A tryptophan on a beta strand sat at the heart of this site on the head-tail adaptor, with hydrophobic side chains, acidic residues and the protein's N-terminus around it. The binder was an antibody Fv, numbered here sequentially along each chain. All structures and outcomes were computed predictions, untested in the lab.

Target: MSTFTILKYDKTGKRNSLGQIIHDFQESSTFDGWIDFLGGEESNAQNAITADSTHIIITFETSLEISISDRVRFKDRDYEVTYVDNPMELDDHLEIFLKAVG

Starting design: VH: EVQLVESGGGLVQPGRSLRLSCTASGFTFSNEIMSWVRQAPGKGLEWVAEILPKKRFLHTEYAESVKGRFTISRDDSKSIVYLQMNSLRTEDTALYYCTRATARKRSGETRRYLFMDVWGKGTTVTVSS VL: DIQMTQSPSSVSASVGDRVTITCRASQSISYSLNWYQQKPGKAPKLLIYAADELESGVPSRFSGSGSGTDFTLTISSLQPEDFASYFCQQNYESPYTFGGGTKVEME

Computed backbone of the complex, before any changes:
């Protein structure tokens, strides 16, 4: 089990040369889970979003405020959130699908 | 009654293989995280491996000392968790416990904290020439 | 890996004594710290999870405290059945490491 950081797109404390507030992904909160590769069958014709994903996180934190607009940081790497699923809406766990940034 | 019963331990030579089994009863096995913890003679406890339920992607994790040699697996229809131990070394000599891991919240928190609430009596593995 | 330093390694005590055992993590683990009791020839038994949550059926003389890096198990008044070894374990991240143990023995 590992700890992950949610990055949310929000105002920084910085301005560009035109005086405009710079927005970027900022560290927000952390959560615990398990990360794994989507290995062997990466191309899944049933779901294009999951077919583009490289990793999955499983977490017990079913009330976690995370969406496809967020990123996840783990071991100094950033990942795009491609899909978030609460299987069968049972509030048992979340499946967070990721693609490496870059 | 919640119970875990390990079997399959024994005396083996280095480089050989052994398969441990843990039979579970008294709970919904298919929903639970299962793990193995070992204790060398006169030593402390060492976590070995864990396996998540099928509904949580059957994720597995291993201690670095056993990665690539040991494989944890489960058969939910029989309520059994296995530990396949290959390329055994003398340092693998230990009493091997099967455990159930559970997660609960602290009051006022959404974060769940993992702990091992059920332990078997263990099965002994001795690796010597 | 997160190292767990447990102290003391042993303590000699009498029935009725207050016993304090400490555990220090090599990095912050929040509240992700469990305490187990192990009697000779027996499997470990959970006492406390999430630093301070008492497991069902565990006597109230056992208590846990701490967060971050420093944690304490306290037995407020030692009973004859409390002579055993005690282990902390972090469950913050795998590998879930245990402390080296504390043997509580009769003086």
């Amino acid at each position: 089990m590992s700890t992950f950081t949610i990055l949310k797109y929000d105002k920084t404390g910085k301005r560009n040369s035109l005086g405009q507030i710079i927005h970027d992904f900022q560290e927000s909160s952390t959560f615990d889970g398990w990360i794994d590769f989507l290995g062997g069958e990466e191309s899944n014709a049933q779901n294009a979003i999951t077919a583009d994903s490289t990793h999955i996180i499983i977490t017990f934190e079913t009330s976690l405020e995370i969406s496809i607009s967020d990123r996840v940081r783990f071991k100094d790497r950033d990942y795009e959130v491609t899909y978030v699923d609460n299987p069968m809406e049972l509030d048992d766990h979340l499946e967070i699908f990721l693609k490496a940034v870059g | 009654e919640v119970q875990l019963v390990e079997s399959g331990g024994g005396l083996v030579q280095p480089g050989r293989s052994l398969r441990l089994s843990c039979t579970a009863s008294g709970f919904t096995f298919s929903n639970e995280i299962m793990s193995w913890v070992r204790q060398a003679p006169g030593k402390g406890l060492e976590w070995v491996a864990e396996i998540l339920p099928k509904k949580r992607f059957l994720h597995t994790e291993y201690a670095e000392s056993v990665k690539g040699r040991f494989t944890i697996s489960r058969d939910d229809s029989k309520s059994i968790v296995y530990l396949q131990m290959n390329s055994l070394r003398t340092e693998d000599t230990a009493l091997y416990y099967c455990t159930r891991a559970t997660a609960r919240k602290r009051s006022g928190e959404t974060r769940r904290y993992l702990f091992m609430d059920v332990w078997g009596k263990g099965t002994t593995v001795t690796v010597s020439s | 890996d997160i190292q767990m330093t447990q102290s003391p390694s042993s303590v000699s005590a009498s029935v009725g004594d207050r016993v304090t055992i400490t555990c220090r993590a090599s990095q912050s683990i929040s509240y992700s710290l469990n305490w187990y009791q192990q009697k000779p020839g027996k499997a470990p038994k959970l006492l406390i999870y999430a630093a301070d949550e008492l497991e069902s059926g565990v006597p109230s003389r056992f208590s846990g405290s701490g967060s971050g890096t420093d944690f304490t198990l306290t037995i407020s008044s030692l009973q004859p059945e409390d002579f055993a070894s005690y282990f902390c374990q972090q469950n913050y991240e795998s590998p879930y490491t245990f402390g080296g143990g504390t043997k509580v023995e009769m003086e």

At the start, heavy I33, E50, L52, H59 and E61 surrounded that tryptophan, target W34. The heavy CDR2 and CDR3 loops both reached target F60, while the light CDR3 held target M1. Each trial mutated the best design so far, called the parent.

Trial 1, heavy L52Y, ranked far worse. The leucine had rested against target W34, and with tyrosine the antibody had no reliable predicted placement. The larger ring may have crowded the tryptophan.

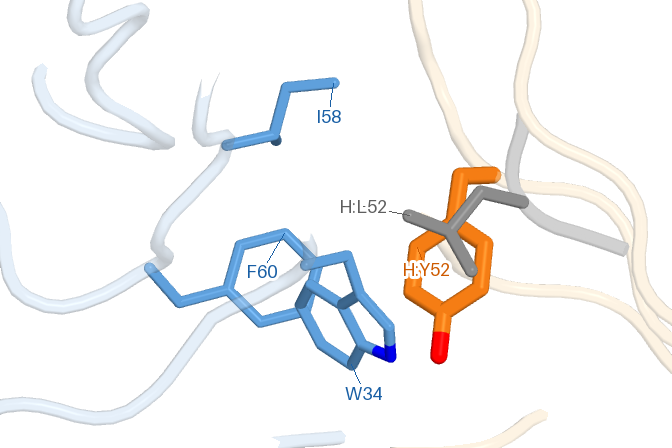
Heavy L52Y near target W34, I58 and F60, with the old side chain gray, the new one orange and target residues blue. Here and below, any dashes link polar atoms that lie close in one sampled model; a bond that most other predictions lack is treated as absent in the text.

In trial 2, light N91S improved the modelled interface and joined the parent. Asparagine and the smaller serine both only grazed target M1, so the contacts did not explain the gain.

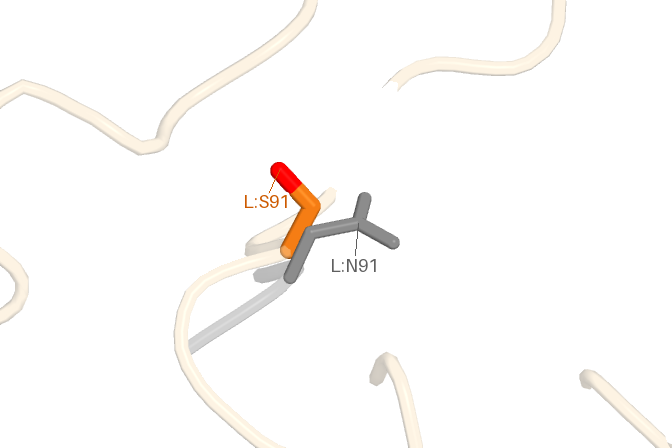
Light N91S, with no target residue close enough to draw.

Trial 3 paired heavy H59R with heavy L114M, and the modelled interface deteriorated sharply. The histidine had lain against target W34 and hydrogen-bonded to target D36, while the leucine had hardly reached target M1. The variant could not be placed with confidence. The histidine had more to lose, but this trial could not separate the two mutations.

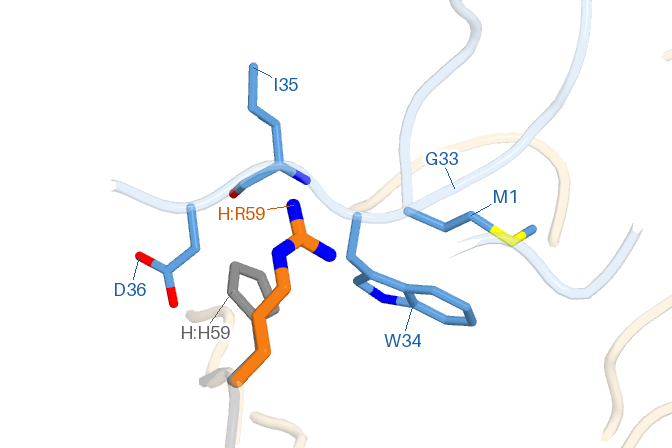
Heavy H59R, laid onto the parent's pose, near target W34, I35 and D36.

With heavy A103M in trial 4, the modelled interaction got stronger, and the mutation was kept. Alanine had touched only target F60, whereas methionine reached M1 and W34 as well. Its long, flexible, nonpolar side chain probably filled space between them. Elsewhere, heavy P53 met target F60, and heavy R56 left target I58 and F60 for salt bridges with D85 and E95.

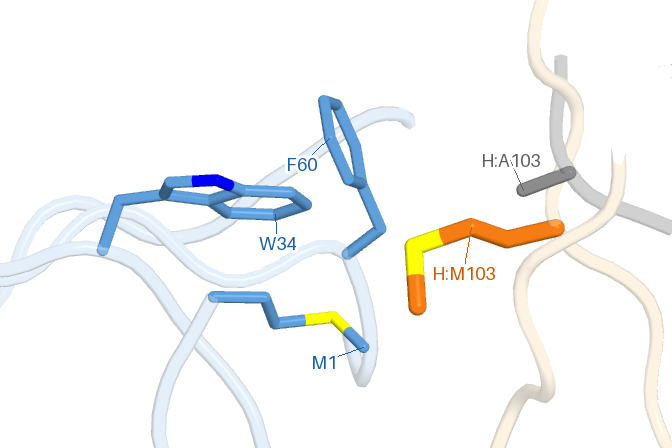
Heavy A103M among target M1, W34 and F60.

Heavy R111G and light S94P, combined in trial 5, ranked far worse. No dependable pose emerged. Glycine could not keep the arginine's salt bridge to target D32, and proline lacked the hydroxyl and backbone NH that serine could offer the backbone of target M1. Either loss could have been responsible.

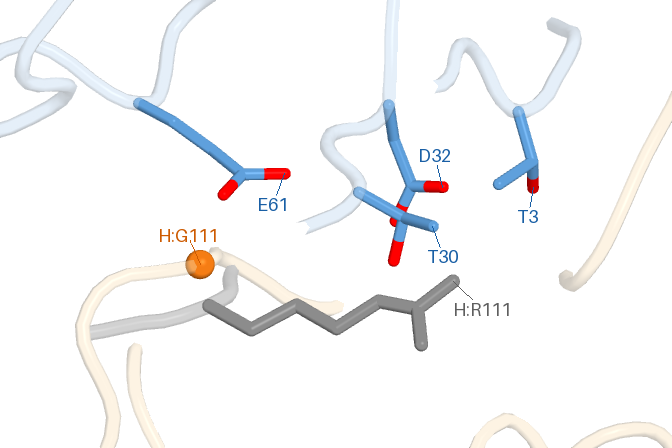
Heavy R111G, laid onto the parent's pose, near target D32 and E61.

Trial 6, heavy R112Q, left the ranking about the same, and the parent stayed. Arginine had leaned on target F60, while glutamine hydrogen-bonded to that residue's backbone. Heavy M103 also lost touch with target M1, so gains and losses may have cancelled.

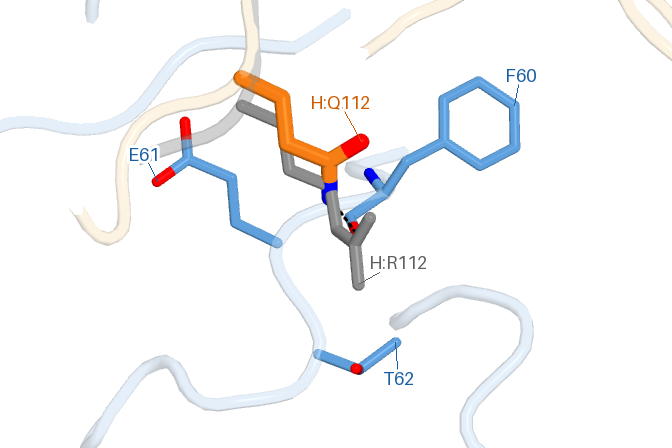
Heavy R112Q beside target F60, E61 and T62.

Light E93T in trial 7 made no clear difference to the modelled interface and was not kept. Glutamate had only brushed target M1, and threonine formed a hydrogen bond to its backbone. Such a bond may add little when it merely replaces one with water.

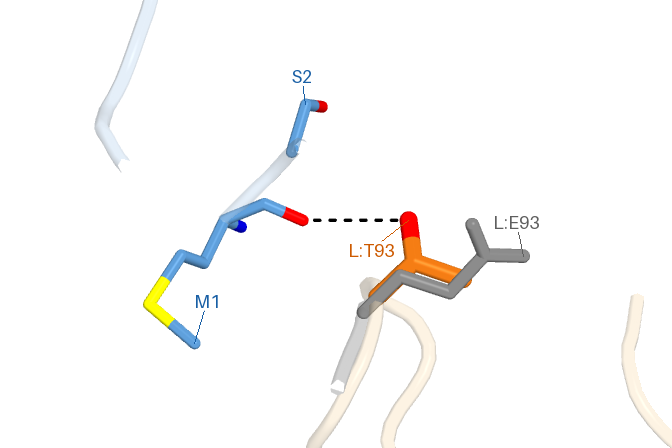
Light E93T beside target M1 and S2.

Trial 8 brought heavy P53D and heavy K55N, and the modelled interaction got much weaker. Proline's contact with target F60 disappeared, and aspartate found no lasting partner. Lysine's salt bridge to target D92 went too, leaving asparagine just within reach of target H93 and E95. Together the mutations made the loop more negative, which probably suited this acidic patch poorly.

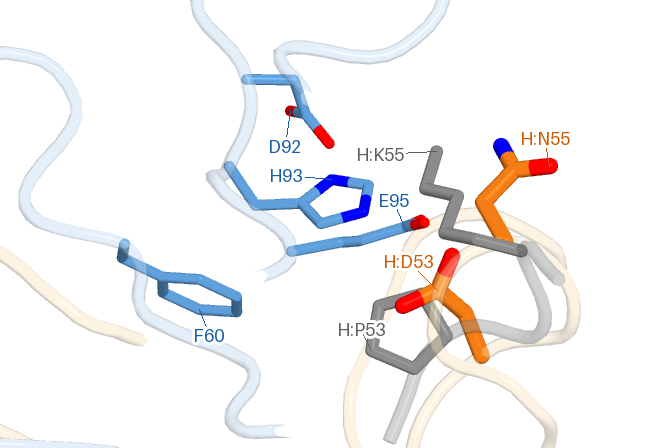
Heavy P53D and K55N near target F60, D92, H93 and E95.

Heavy L52D with heavy R56Y ranked far worse in trial 9. In the parent, the leucine had nestled against target W34 and I58, and the arginine had paired with target D85 and E95. Burying a charge and losing those salt bridges were both plausible causes, but the variant gave no trustworthy pose to inspect.

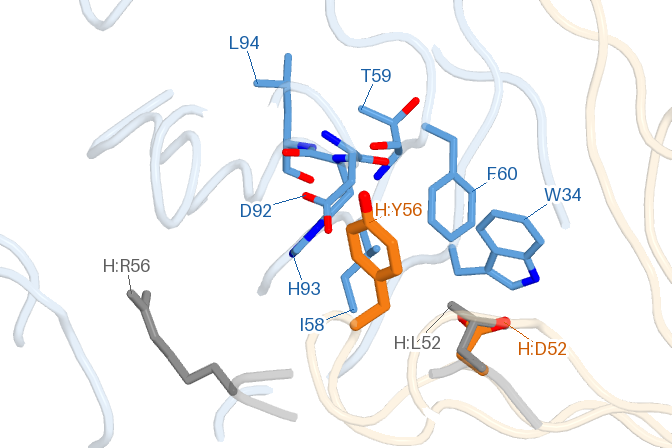
Heavy L52D and R56Y, laid onto the parent's pose, near target W34, I58, F60 and H93.

In trial 10, heavy K55S and light S94F made the modelled interface deteriorate badly. The first removed the charge that had paired with target D92. The second put a bulky ring where a small hydroxyl had bonded to the backbone of target M1. The predicted placement became uncertain, and neither mutation could be singled out.

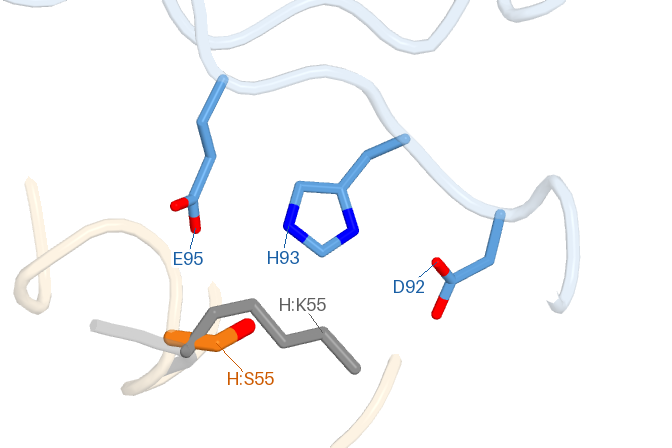
Heavy K55S, laid onto the parent's pose, near target D92, H93 and E95.

Trial 11 tested heavy R111Q, and the modelled interaction got weaker. Glutamine still reached target D32, but through a neutral hydrogen bond in place of a salt bridge. That suggested the positive charge itself mattered here.

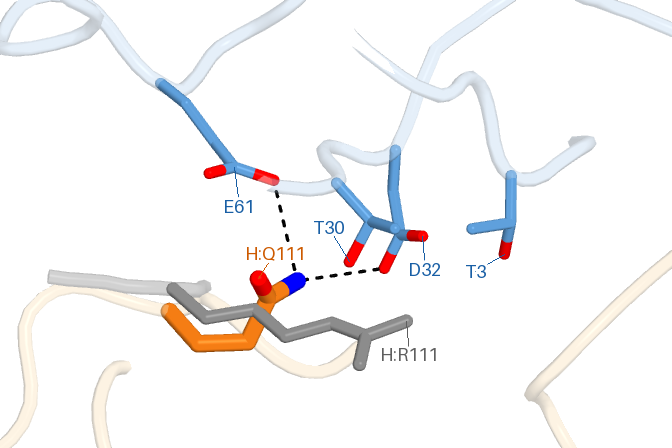
Heavy R111Q near target T3, T30, D32 and E61.

Trial 12 combined heavy R56L with light Y92L and ranked better, so both entered the parent. Heavy L56 gave up the arginine's salt bridges and settled against target I58, F60 and H93, a largely nonpolar surface suited to leucine. Its neighbour, heavy F57, gained contacts with target I58 and E95, although heavy I33 and P53 let go of target F60. Light position 92 only skimmed the target before and after. The contacts pointed toward the heavy mutation, but it was not tested alone.

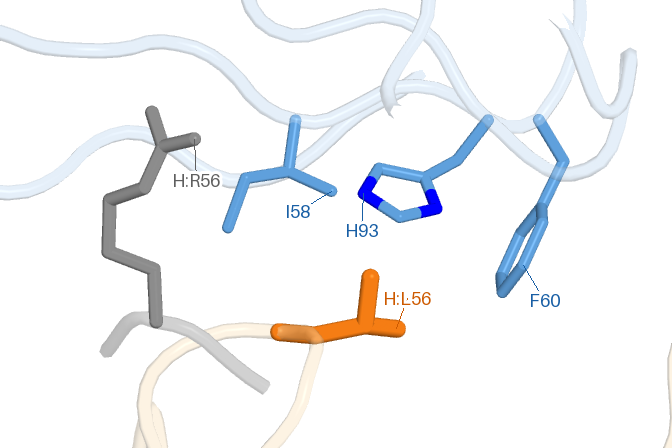
Heavy R56L near target I58, F60 and H93, with the earlier binder laid onto the new pose.

With light L92Y and light S94K in trial 13, the modelled interface deteriorated. The restored tyrosine lay against target T3. Lysine kept the backbone-to-backbone bond with target M1, but the serine's side-chain bond was gone, as was the one from heavy E61. A looser hold on the N-terminus was a plausible cause, though the tyrosine may also have contributed.

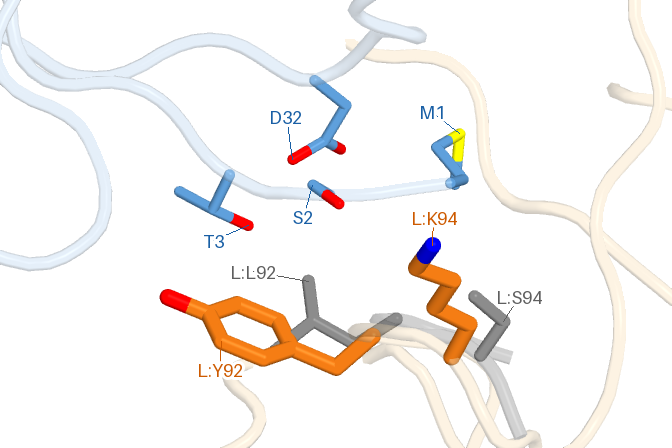
Light L92Y and S94K near target M1, S2, T3 and D32.

Trial 14, heavy L114K, ranked worse. Leucine had made only glancing contact with target M1 and W34, and lysine pressed more closely on M1. The cost of bringing a charge into these greasy surroundings may have outweighed the added contact.

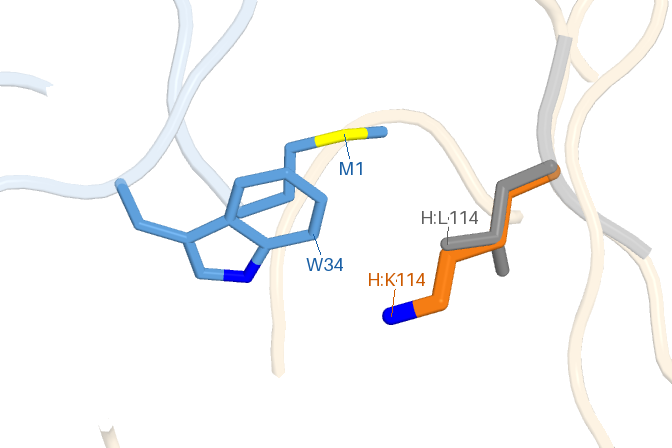
Heavy L114K beside target M1 and W34.

Heavy H59R, on its own in trial 15, made the modelled interaction much weaker. Arginine stayed against target W34 but lost the histidine's packing and hydrogen bond with target D36, bonding to the backbone of target I35 instead. Despite its complementary charge, it seemed too long to engage the aspartate. This mutation alone might therefore have accounted for trial 3.

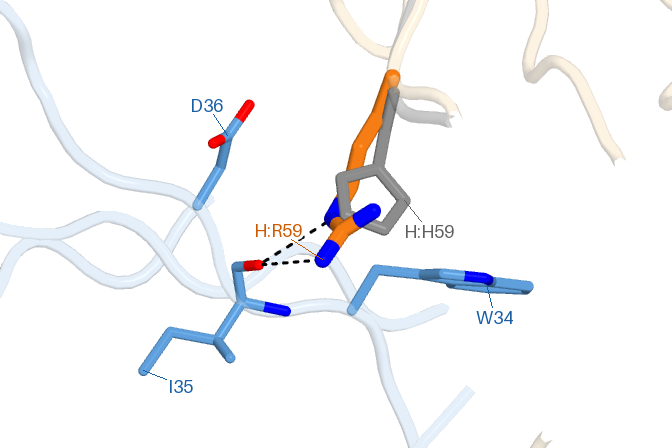
Heavy H59R beside target W34, I35 and D36.

The best design overall came from trial 12 and carried heavy R56L, heavy A103M, light N91S and light Y92L. It ranked far better than the start, and its interface was predicted with moderate confidence.

Final design: VH: EVQLVESGGGLVQPGRSLRLSCTASGFTFSNEIMSWVRQAPGKGLEWVAEILPKKLFLHTEYAESVKGRFTISRDDSKSIVYLQMNSLRTEDTALYYCTRATMRKRSGETRRYLFMDVWGKGTTVTVSS VL: DIQMTQSPSSVSASVGDRVTITCRASQSISYSLNWYQQKPGKAPKLLIYAADELESGVPSRFSGSGSGTDFTLTISSLQPEDFASYFCQQSLESPYTFGGGTKVEME

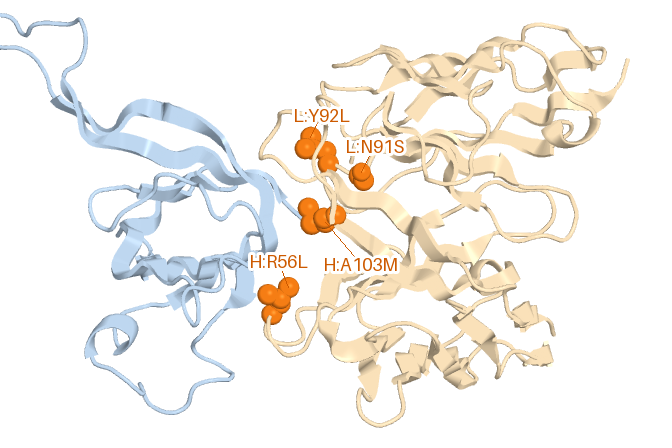
The whole final complex, with the target pale blue, the binder pale orange and side chains that differ from the start as orange spheres.

Against this target, the predictions favored nonpolar side chains of moderate size over target M1, W34, I58 and F60: leucine at heavy 52, methionine at heavy 103 and, on the evidence of a paired mutation, leucine at heavy 56. Around that core they favored specific polar partners, most clearly histidine at heavy 59 for target D36 and arginine at heavy 111 for target D32. Lysine at heavy 55 for target D92 and serine at light 94 for the target's N-terminal backbone also looked worth keeping, though both were changed only alongside other mutations.

The changes to avoid were a large ring, and probably an acid, at heavy 52, arginine at heavy 59, lysine at heavy 114 and loss of the charge at heavy 111. New hydrogen bonds from heavy 112 or light 93 brought no clear benefit. The predictions favored covering the hydrophobic centre while leaving its polar anchors in place.